Target, a Rap1a immunity protein domain-containing protein from Rhizobium: MFSKFIGNLIAVTLCAAPMMAQDLKSRSTYDDTPIVCAAYFRMLVRAYEDDGDQLGAKQYMERFNRSYTQGQANITSVGGTEEEAHKVTQRFIDIISEMAEKRQEPALKSLVAMCNRQFP

Starting binder, a nanobody numbered sequentially rather than by an antibody scheme: QVQLQESGGGLVQAGGSLRLSCAASGRTDDIIAIGWFRKAPGKEREFVAAIRWKGTSTYYADSVKGRFAFSRDNAKNTVYLQMNSLKPEDTAVYYCVANDGLRGRLTSESNVDYWGQGTQVTVSS

In silico complex, binder last:
């Protein structure tokens, strides 16, 4: 009876290895500067939208689109997904919000200067 | 950094008008909002008016709404505060103010990053 042997072999090894190797590689080698700046610009878009200022929101939306496109490409080039790009962007939004609440002014000013220089 | 230079203060009779100017220089693309605070003798500094640097949203203190108006010349990186129907209570040193980064609105002094030197406005009765 060879069917019992086949069932045991399938259960043991097939579910984990390729996925873990890709996840480790995808997280170790990409430049996150564009996705950090996308997070910053997205926060400014929201601030201008909350004020009803569509002219200001549009100007920062253009910077967001350029930075997010590059950030997403960097993530996908190392095996990440578009969904991971969204989640990483939200994580940086949360980090930047905390920096602002804690008034970490030198770090915030460095981030603002970097992003405006990279994505004029 | 950002430098702010005010002009346009002076002496005026009640009911009169003045126009304040503030020229921004340096890293002006980093500015998020620009505006005015004032300090009257014996009082705390108070918010007067502000505008988003890259937009059209304006904010006024209740005491100046309808009398003061913001305008901007983007080519000169300059904002103006037209002050009409001036009252003796408007007598103060007026400071141009700005912020950069993800600070809140300039309605709070704690959100100010840059201060001008101030210009005196005196309204006589």
């Amino acid at each position: 009876m060879f069917s019992k042997f086949i069932g045991n072999l399938i259960a043991v090894t097939l579910c984990a290895a390729p996925m873990m190797a890709q996840d480790l590689k995808s997280r170790s080698t990409y430049d996150d500067t564009p996705i950090v700046c996308a997070a910053y610009f997205r926060m400014l878009v929201r601030a201008y939208e909350d004020d009803g200022d569509q002219l200001g929101a549009k100007q920062y939306m253009e910077r967001f689109n350029r930075s997010y496109t590059q950030g997403q490409a960097n993530i996908t080039s190392v095996g990440g997904t578009e969904e991971e790009a969204h989640k990483v962007t939200q994580r940086f939004i949360d980090i930047i919000s905390e920096m602002a609440e804690k008034r970490q002014e030198p770090a915030l000013k460095s981030l603002v200067a970097m992003c405006n220089r990279q994505f004029p | 950094q950002v430098q702010l230079q005010e002009s346009g203060g002076g002496l005026v009779q009640a009911g009169g008008s003045l126009r304040l100017s503030c020229a921004a220089s340096g890293r002006t693309d980093d500015i998020i909002a620009i505006g005015w605070f004032r300090k009257a003798p014996g009082k705390e500094r108070e918010f007067v008016a502000a505008i988003r640097w890259k937009g059209t949203s304006t904010y006024y203190a209740d005491s100046v709404k309808g009398r003061f108006a913001f305008s901007r010349d983007n080519a000169k990186n300059t904002v103006y505060l037209q002050m009409n129907s001036l009252k003796p209570e408007d007598t103060a040193v007026y400071y141009c103010v700005a912020n950069d980064g993800l600070r809140g609105r300039l309605t709070s002094e704690s959100n100010v990053d840059y201060w001008g030197q101030g210009t005196q406005v005196t309204v006589s009765s």

The site was mostly helical. Target Tyr40, Leu44 and Tyr48 offered a hydrophobic surface, while acidic target Asp51 and Asp53 faced the binder's CDR2. CDR3 reached target Glu105 and Lys109, and CDR1 lay against target Val112 and Asn116. All structures and binding outcomes here were computed, and none was measured.

The first trial combined p.Asp29Tyr and p.Ile32Trp in CDR1, where Asp29 had grazed target Asn116 and Ile32 had rested on target Leu44. The pair was expected to reduce affinity sharply. No reliable pose emerged, so crowding by the aromatic rings was only a possible explanation.

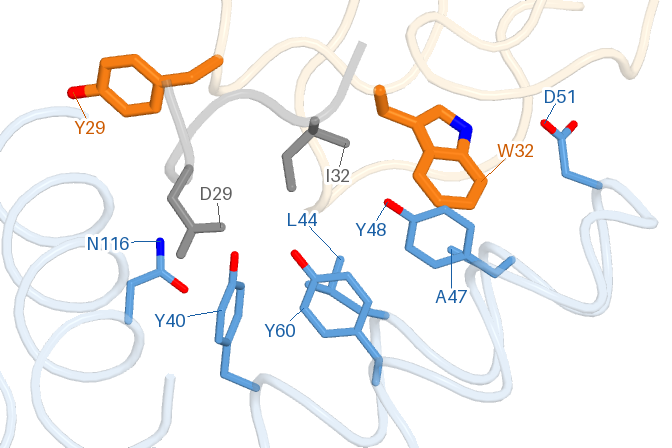
The changes p.Asp29Tyr and p.Ile32Trp near target Leu44 and Asn116, with old side chains gray, new ones orange and target residues blue. Throughout, dashed lines are the polar contacts of just the one model drawn; a bond that most other predictions lack is treated as absent in the text.

Next came p.Ile32Ala with p.Lys54Ile. Binder Ile32 had covered target Leu44, while Lys54 in CDR2 had made backbone hydrogen bonds with target Tyr48 and Gln59 and leaned on target Tyr60, close to the like-charged target Arg63. These changes were expected to reduce affinity. The binder could not be placed with confidence, and neither change could be blamed separately.

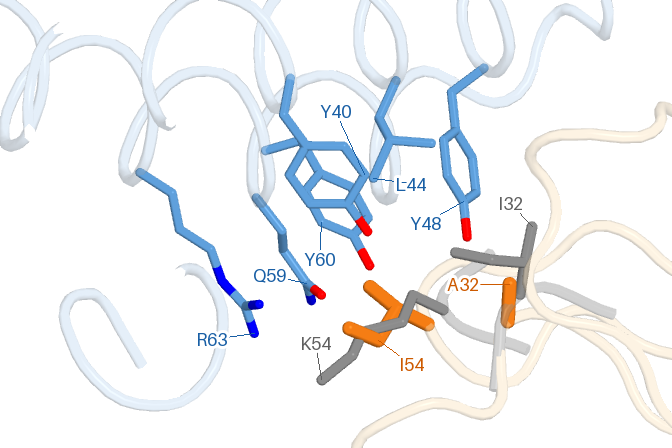
The changes p.Ile32Ala and p.Lys54Ile near target Leu44, Tyr60 and Arg63.

The third trial made p.Lys54Ser alone, replacing the same lysine beside target Tyr60 and Arg63. A large reduction in affinity was expected, again without a dependable pose. The long side chain's packing was probably worth more than any relief from charge repulsion.

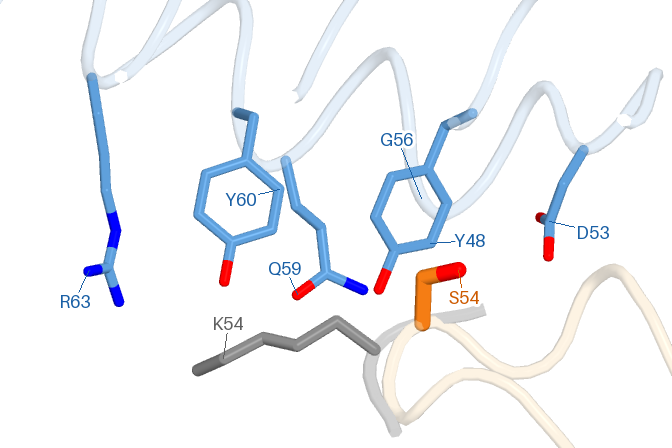
The change p.Lys54Ser, overlaid on the earlier pose, near target Gln59, Tyr60 and Arg63.

In CDR3, p.Leu102Ile was paired with p.Tyr114Ser. Binder Leu102 had nestled against target Tyr40, Met43 and Leu44, whereas binder Tyr114 had only brushed target Lys109. This trial was expected to reduce affinity. With the pose uncertain, no contacts could explain why.

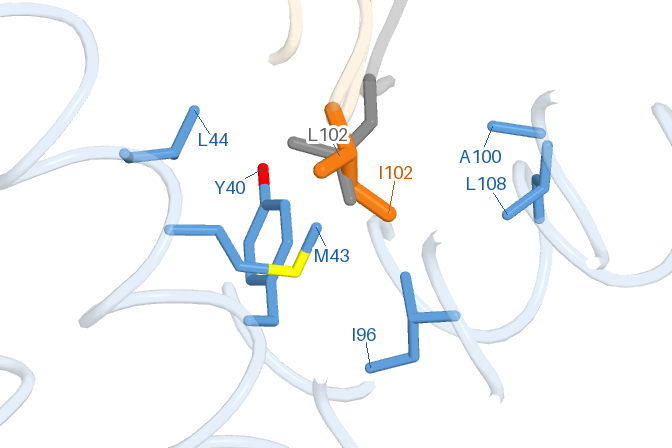
The change p.Leu102Ile near target Tyr40, Met43 and Leu44.

Then p.Arg52Thr and p.Leu102Phe replaced that leucine together with a CDR2 arginine that had lain against target Tyr48 and formed a salt bridge with target Asp51. Affinity was expected to fall. The complex was not modelled convincingly, and either change could have been responsible.

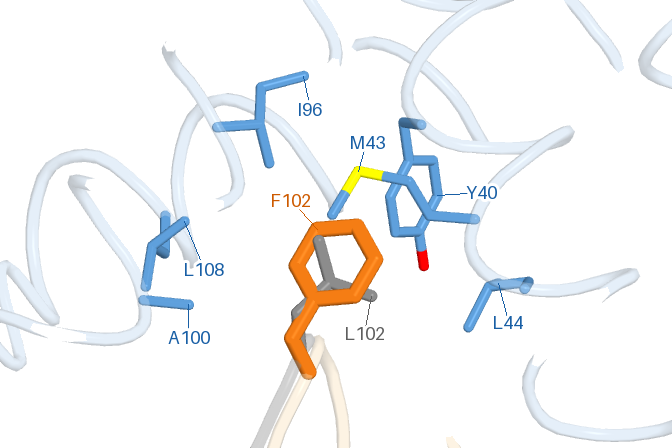
The change p.Leu102Phe near target Tyr40, Leu44 and Leu108.

With p.Ser57Thr, a methyl group was added to a CDR2 residue that had touched target Asp53 and hydrogen-bonded to it through backbone and side chain. Predicted affinity stayed about the same. Threonine kept those contacts, probably because it retained the hydroxyl, and the change was not adopted.

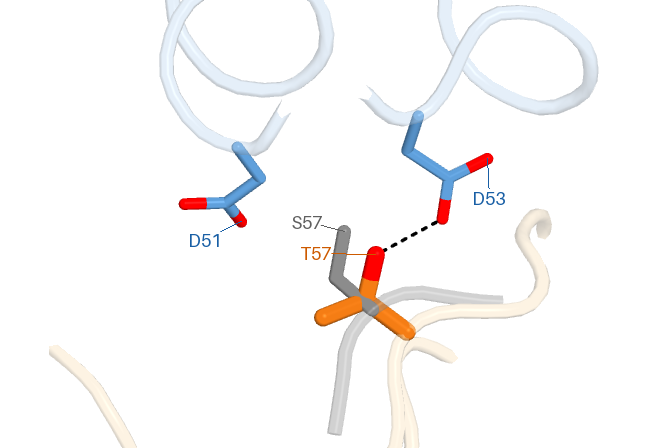
The change p.Ser57Thr beside target Asp51 and Asp53.

The change p.Arg105Lys altered a CDR3 residue that had been salt-bridged to target Asp51. It was expected to leave affinity essentially unchanged, although lysine hardly reached the aspartate. Binder Arg52, which also paired with that charge, may have made the bridge dispensable. The starting design remained the incumbent.

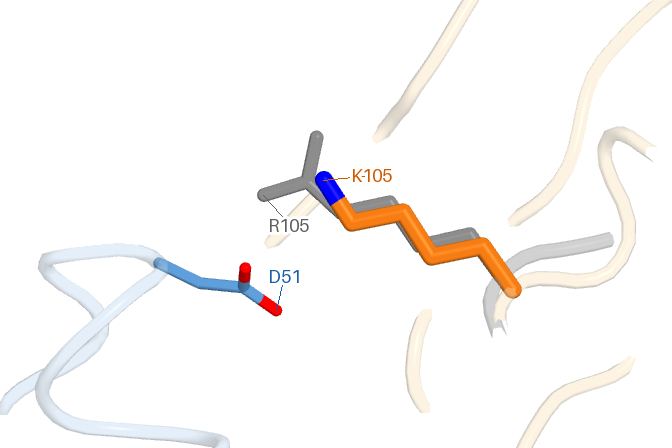
The change p.Arg105Lys beside target Asp51.

The eighth trial joined p.Leu102Val and p.Gly104Phe in CDR3. The leucine had contacted target Tyr40, Met43 and Leu44, and the glycine had lacked a steady partner. Together they were expected to enhance affinity, and the variant became the incumbent.

Binder Val102 now met target Tyr40 and Leu108, and binder Phe104 covered target Ala47, Tyr48 and Asp51. Elsewhere, binder Thr56 gained packing against target Leu55, and binder Gly101 gained a backbone hydrogen bond to target Tyr40. Burying more surface under the ring plausibly helped, but neither change was tested alone.

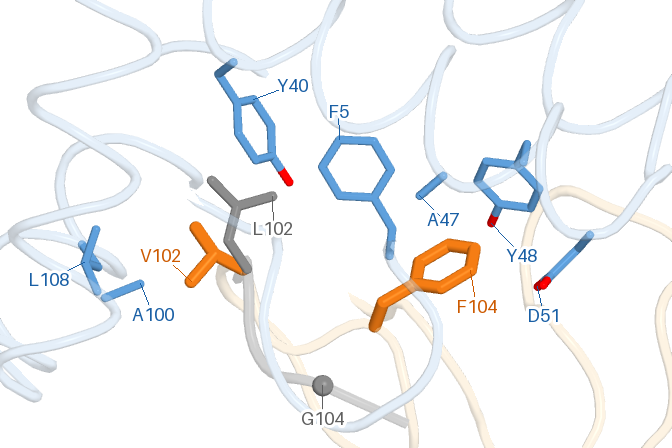
The changes p.Leu102Val and p.Gly104Phe near target Tyr40, Ala47, Tyr48 and Leu108.

On that background, p.Ser110Trp replaced a CDR3 serine that by then had no persistent target contact. It was expected to reduce affinity greatly, and no trustworthy pose was obtained. The position may have had too little room for an indole ring.

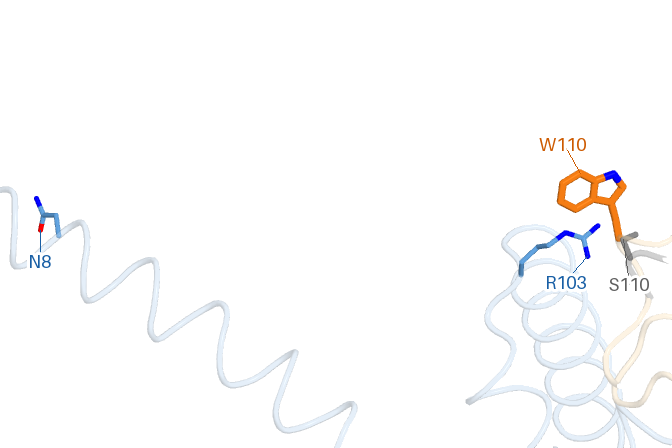
The change p.Ser110Trp near target Asn8 and Arg103.

The change p.Asp100Glu lengthened a CDR3 side chain that had formed a salt bridge with target Lys109. Enhanced affinity was expected, and the change was carried forward. Glutamate kept the bridge and also packed against the lysine, suggesting that the extra methylene gave a better reach. Binder Asp29 gained contact with target Asn116, while binder Gly101 lost its bond to target Tyr40.

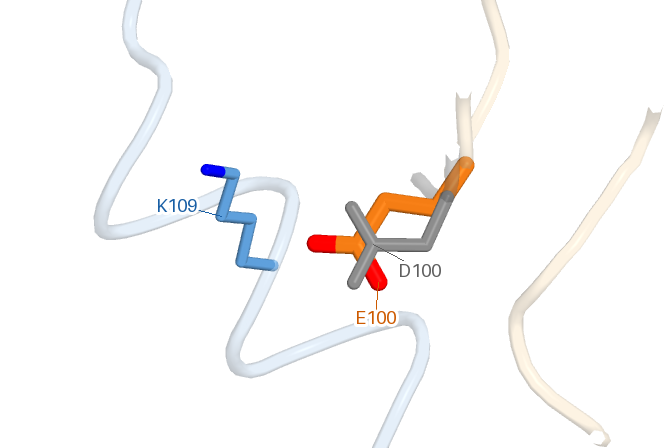
The change p.Asp100Glu beside target Lys109.

Next, p.Arg52Gln neutralized the CDR2 residue that had rested on target Tyr48 and paired with target Asp51. This was expected to enhance affinity greatly, giving a new incumbent. Glutamine kept the tyrosine contact without the salt bridge. Hydrogen bonds appeared from binder Thr56, Ser57 and the Gly101 backbone to target Asp53, Asp51 and Tyr40, respectively.

In exchange, binder Tyr59 lost its bond to target Asp51, and binder Asp29 and Asp30 lost packing against target Asn116 and Val112. The smaller side chain may have let CDR2 settle more comfortably against the two target aspartates.

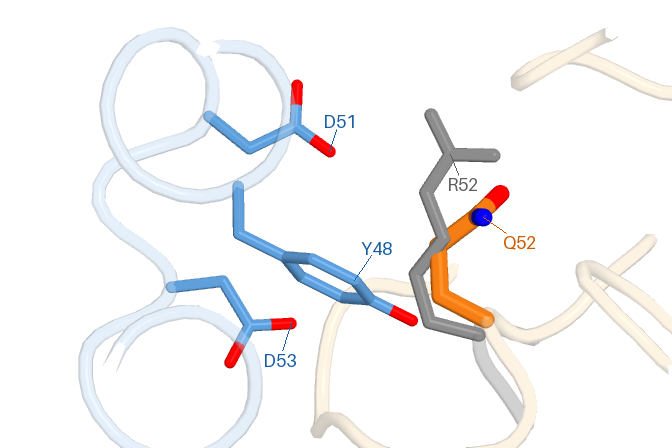
The change p.Arg52Gln near target Tyr48, Asp51 and Asp53.

The twelfth trial repeated p.Arg105Lys, with the arginine still bridging to target Asp51. This time it was expected to reduce affinity. Lysine again scarcely touched the aspartate, although binder Tyr59 and Phe104 regained contact with it. With binder Arg52 gone, the remaining salt bridge probably mattered more.

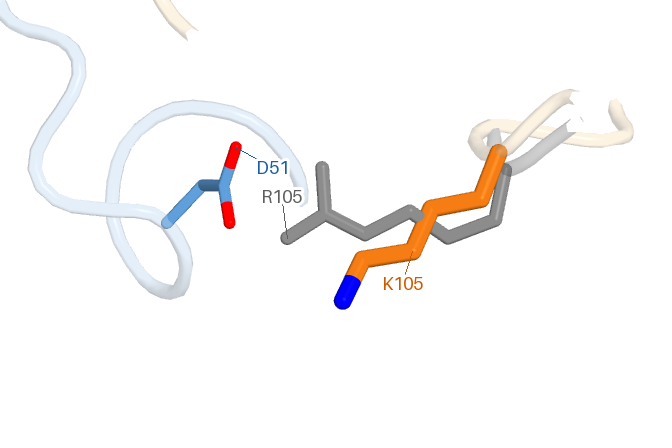
The change p.Arg105Lys next to target Asp51.

With p.Gly101Leu, a side chain was added where the CDR3 backbone had bonded to target Tyr40. A steep drop in affinity was expected. Leucine contacted target Glu105, Leu108 and Lys109, but the backbone bond vanished, as did the contacts of binder Ser57 with target Asp51 and binder Val102 with target Leu108. Binder Asp113 also approached the like-charged target Glu105. The added bulk seemed to have shifted the interface.

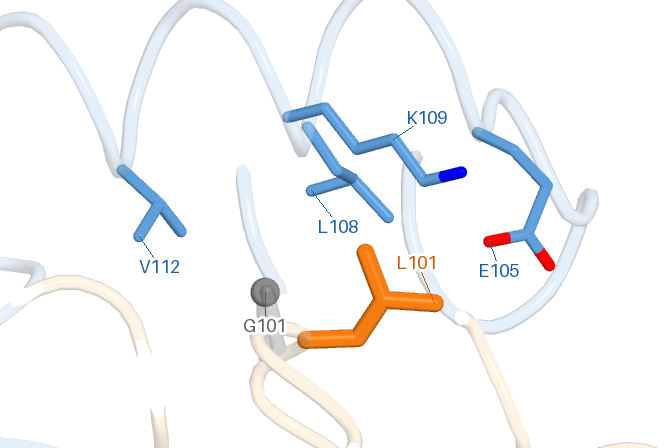
The change p.Gly101Leu near target Glu105, Leu108 and Lys109.

The following trial combined p.Thr56Val and p.Gly101Ala. Binder Thr56 had hydrogen-bonded to target Asp53 and touched target Leu55, while the glycine had bonded to target Tyr40. The pair was expected to reduce affinity severely and gave no reliable pose. Losing the hydroxyl, losing the glycine or both could have been the cause.

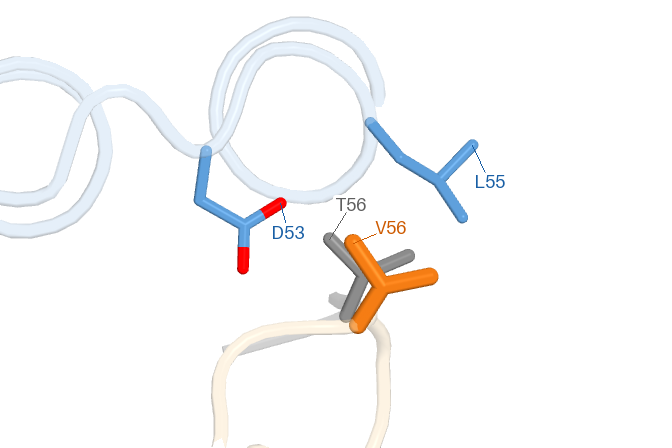
The change p.Thr56Val, overlaid on the earlier pose, near target Asp53 and Leu55.

In CDR1, p.Asp29Ser removed a carboxylate that in the incumbent had formed a salt bridge with target Arg63. Affinity was expected to fall substantially. Serine only skimmed target Asn116, so the lost charge pair was the likely reason.

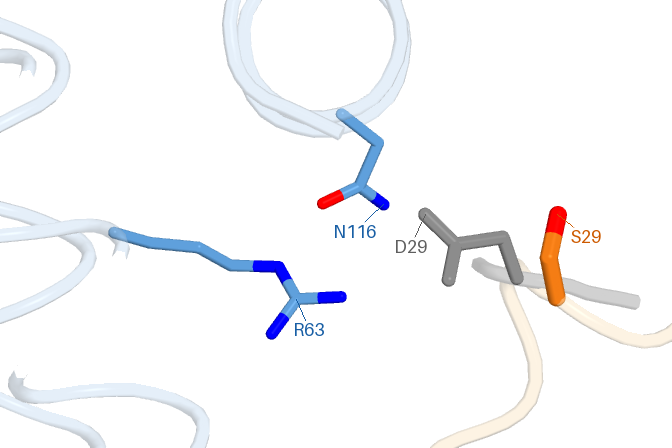
The change p.Asp29Ser near target Arg63 and Asn116.

The change p.Gly101Tyr placed a ring at the glycine that had bonded to target Tyr40. It too was expected to reduce affinity greatly. Tyrosine merely grazed target Tyr40 and Val112, and the backbone bond disappeared despite gains elsewhere. Since p.Asp100Glu had fared well without that bond, limited space or a need for glycine's flexibility probably contributed as well.

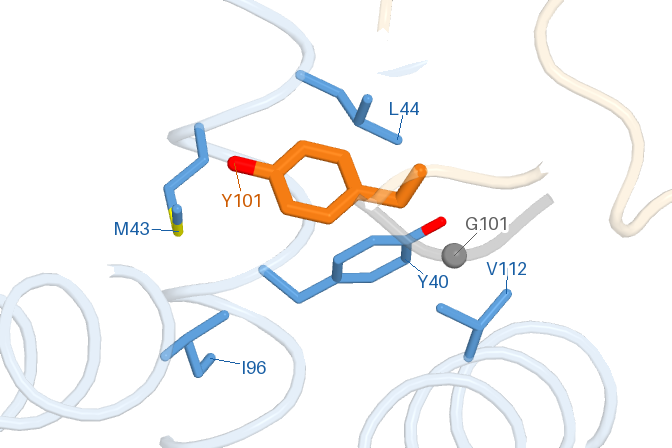
The change p.Gly101Tyr near target Tyr40 and Val112.

The best design carried p.Arg52Gln, p.Asp100Glu, p.Leu102Val and p.Gly104Phe. Its interface was confidently modelled, and its expected affinity was far above that of the start.

Final sequence: QVQLQESGGGLVQAGGSLRLSCAASGRTDDIIAIGWFRKAPGKEREFVAAIQWKGTSTYYADSVKGRFAFSRDNAKNTVYLQMNSLKPEDTAVYYCVANEGVRFRLTSESNVDYWGQGTQVTVSS

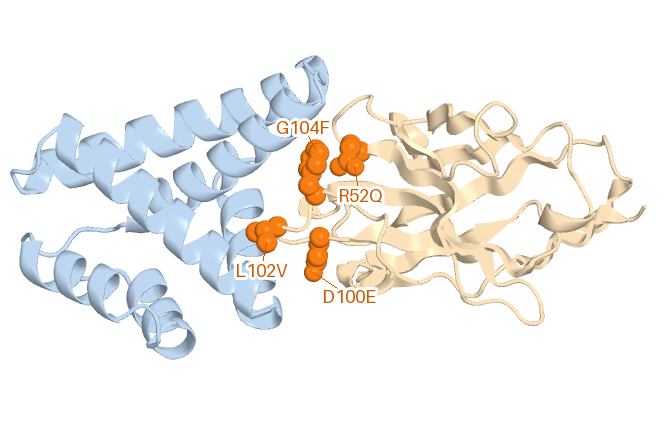
The final complex, with the target pale blue, the binder pale orange and the changed side chains as orange spheres.

Overall, the predictions favored a binder with hydrophobic CDR3 contacts and a polar CDR2. In CDR3, that meant valine at 102 together with phenylalanine at 104 over target Tyr40, Leu108, Ala47 and Tyr48, plus glutamate at 100 against target Lys109. In CDR2, it meant neutral glutamine at 52, lysine at 54 along target Tyr60, and hydroxyl side chains at 56 and 57 beside target Asp53.

In that setting, the predictions also favored keeping binder Asp29 and Arg105 paired with target Arg63 and Asp51. They argued against replacing binder Gly101, cutting binder Lys54 back to serine, or putting tryptophan at binder position 110.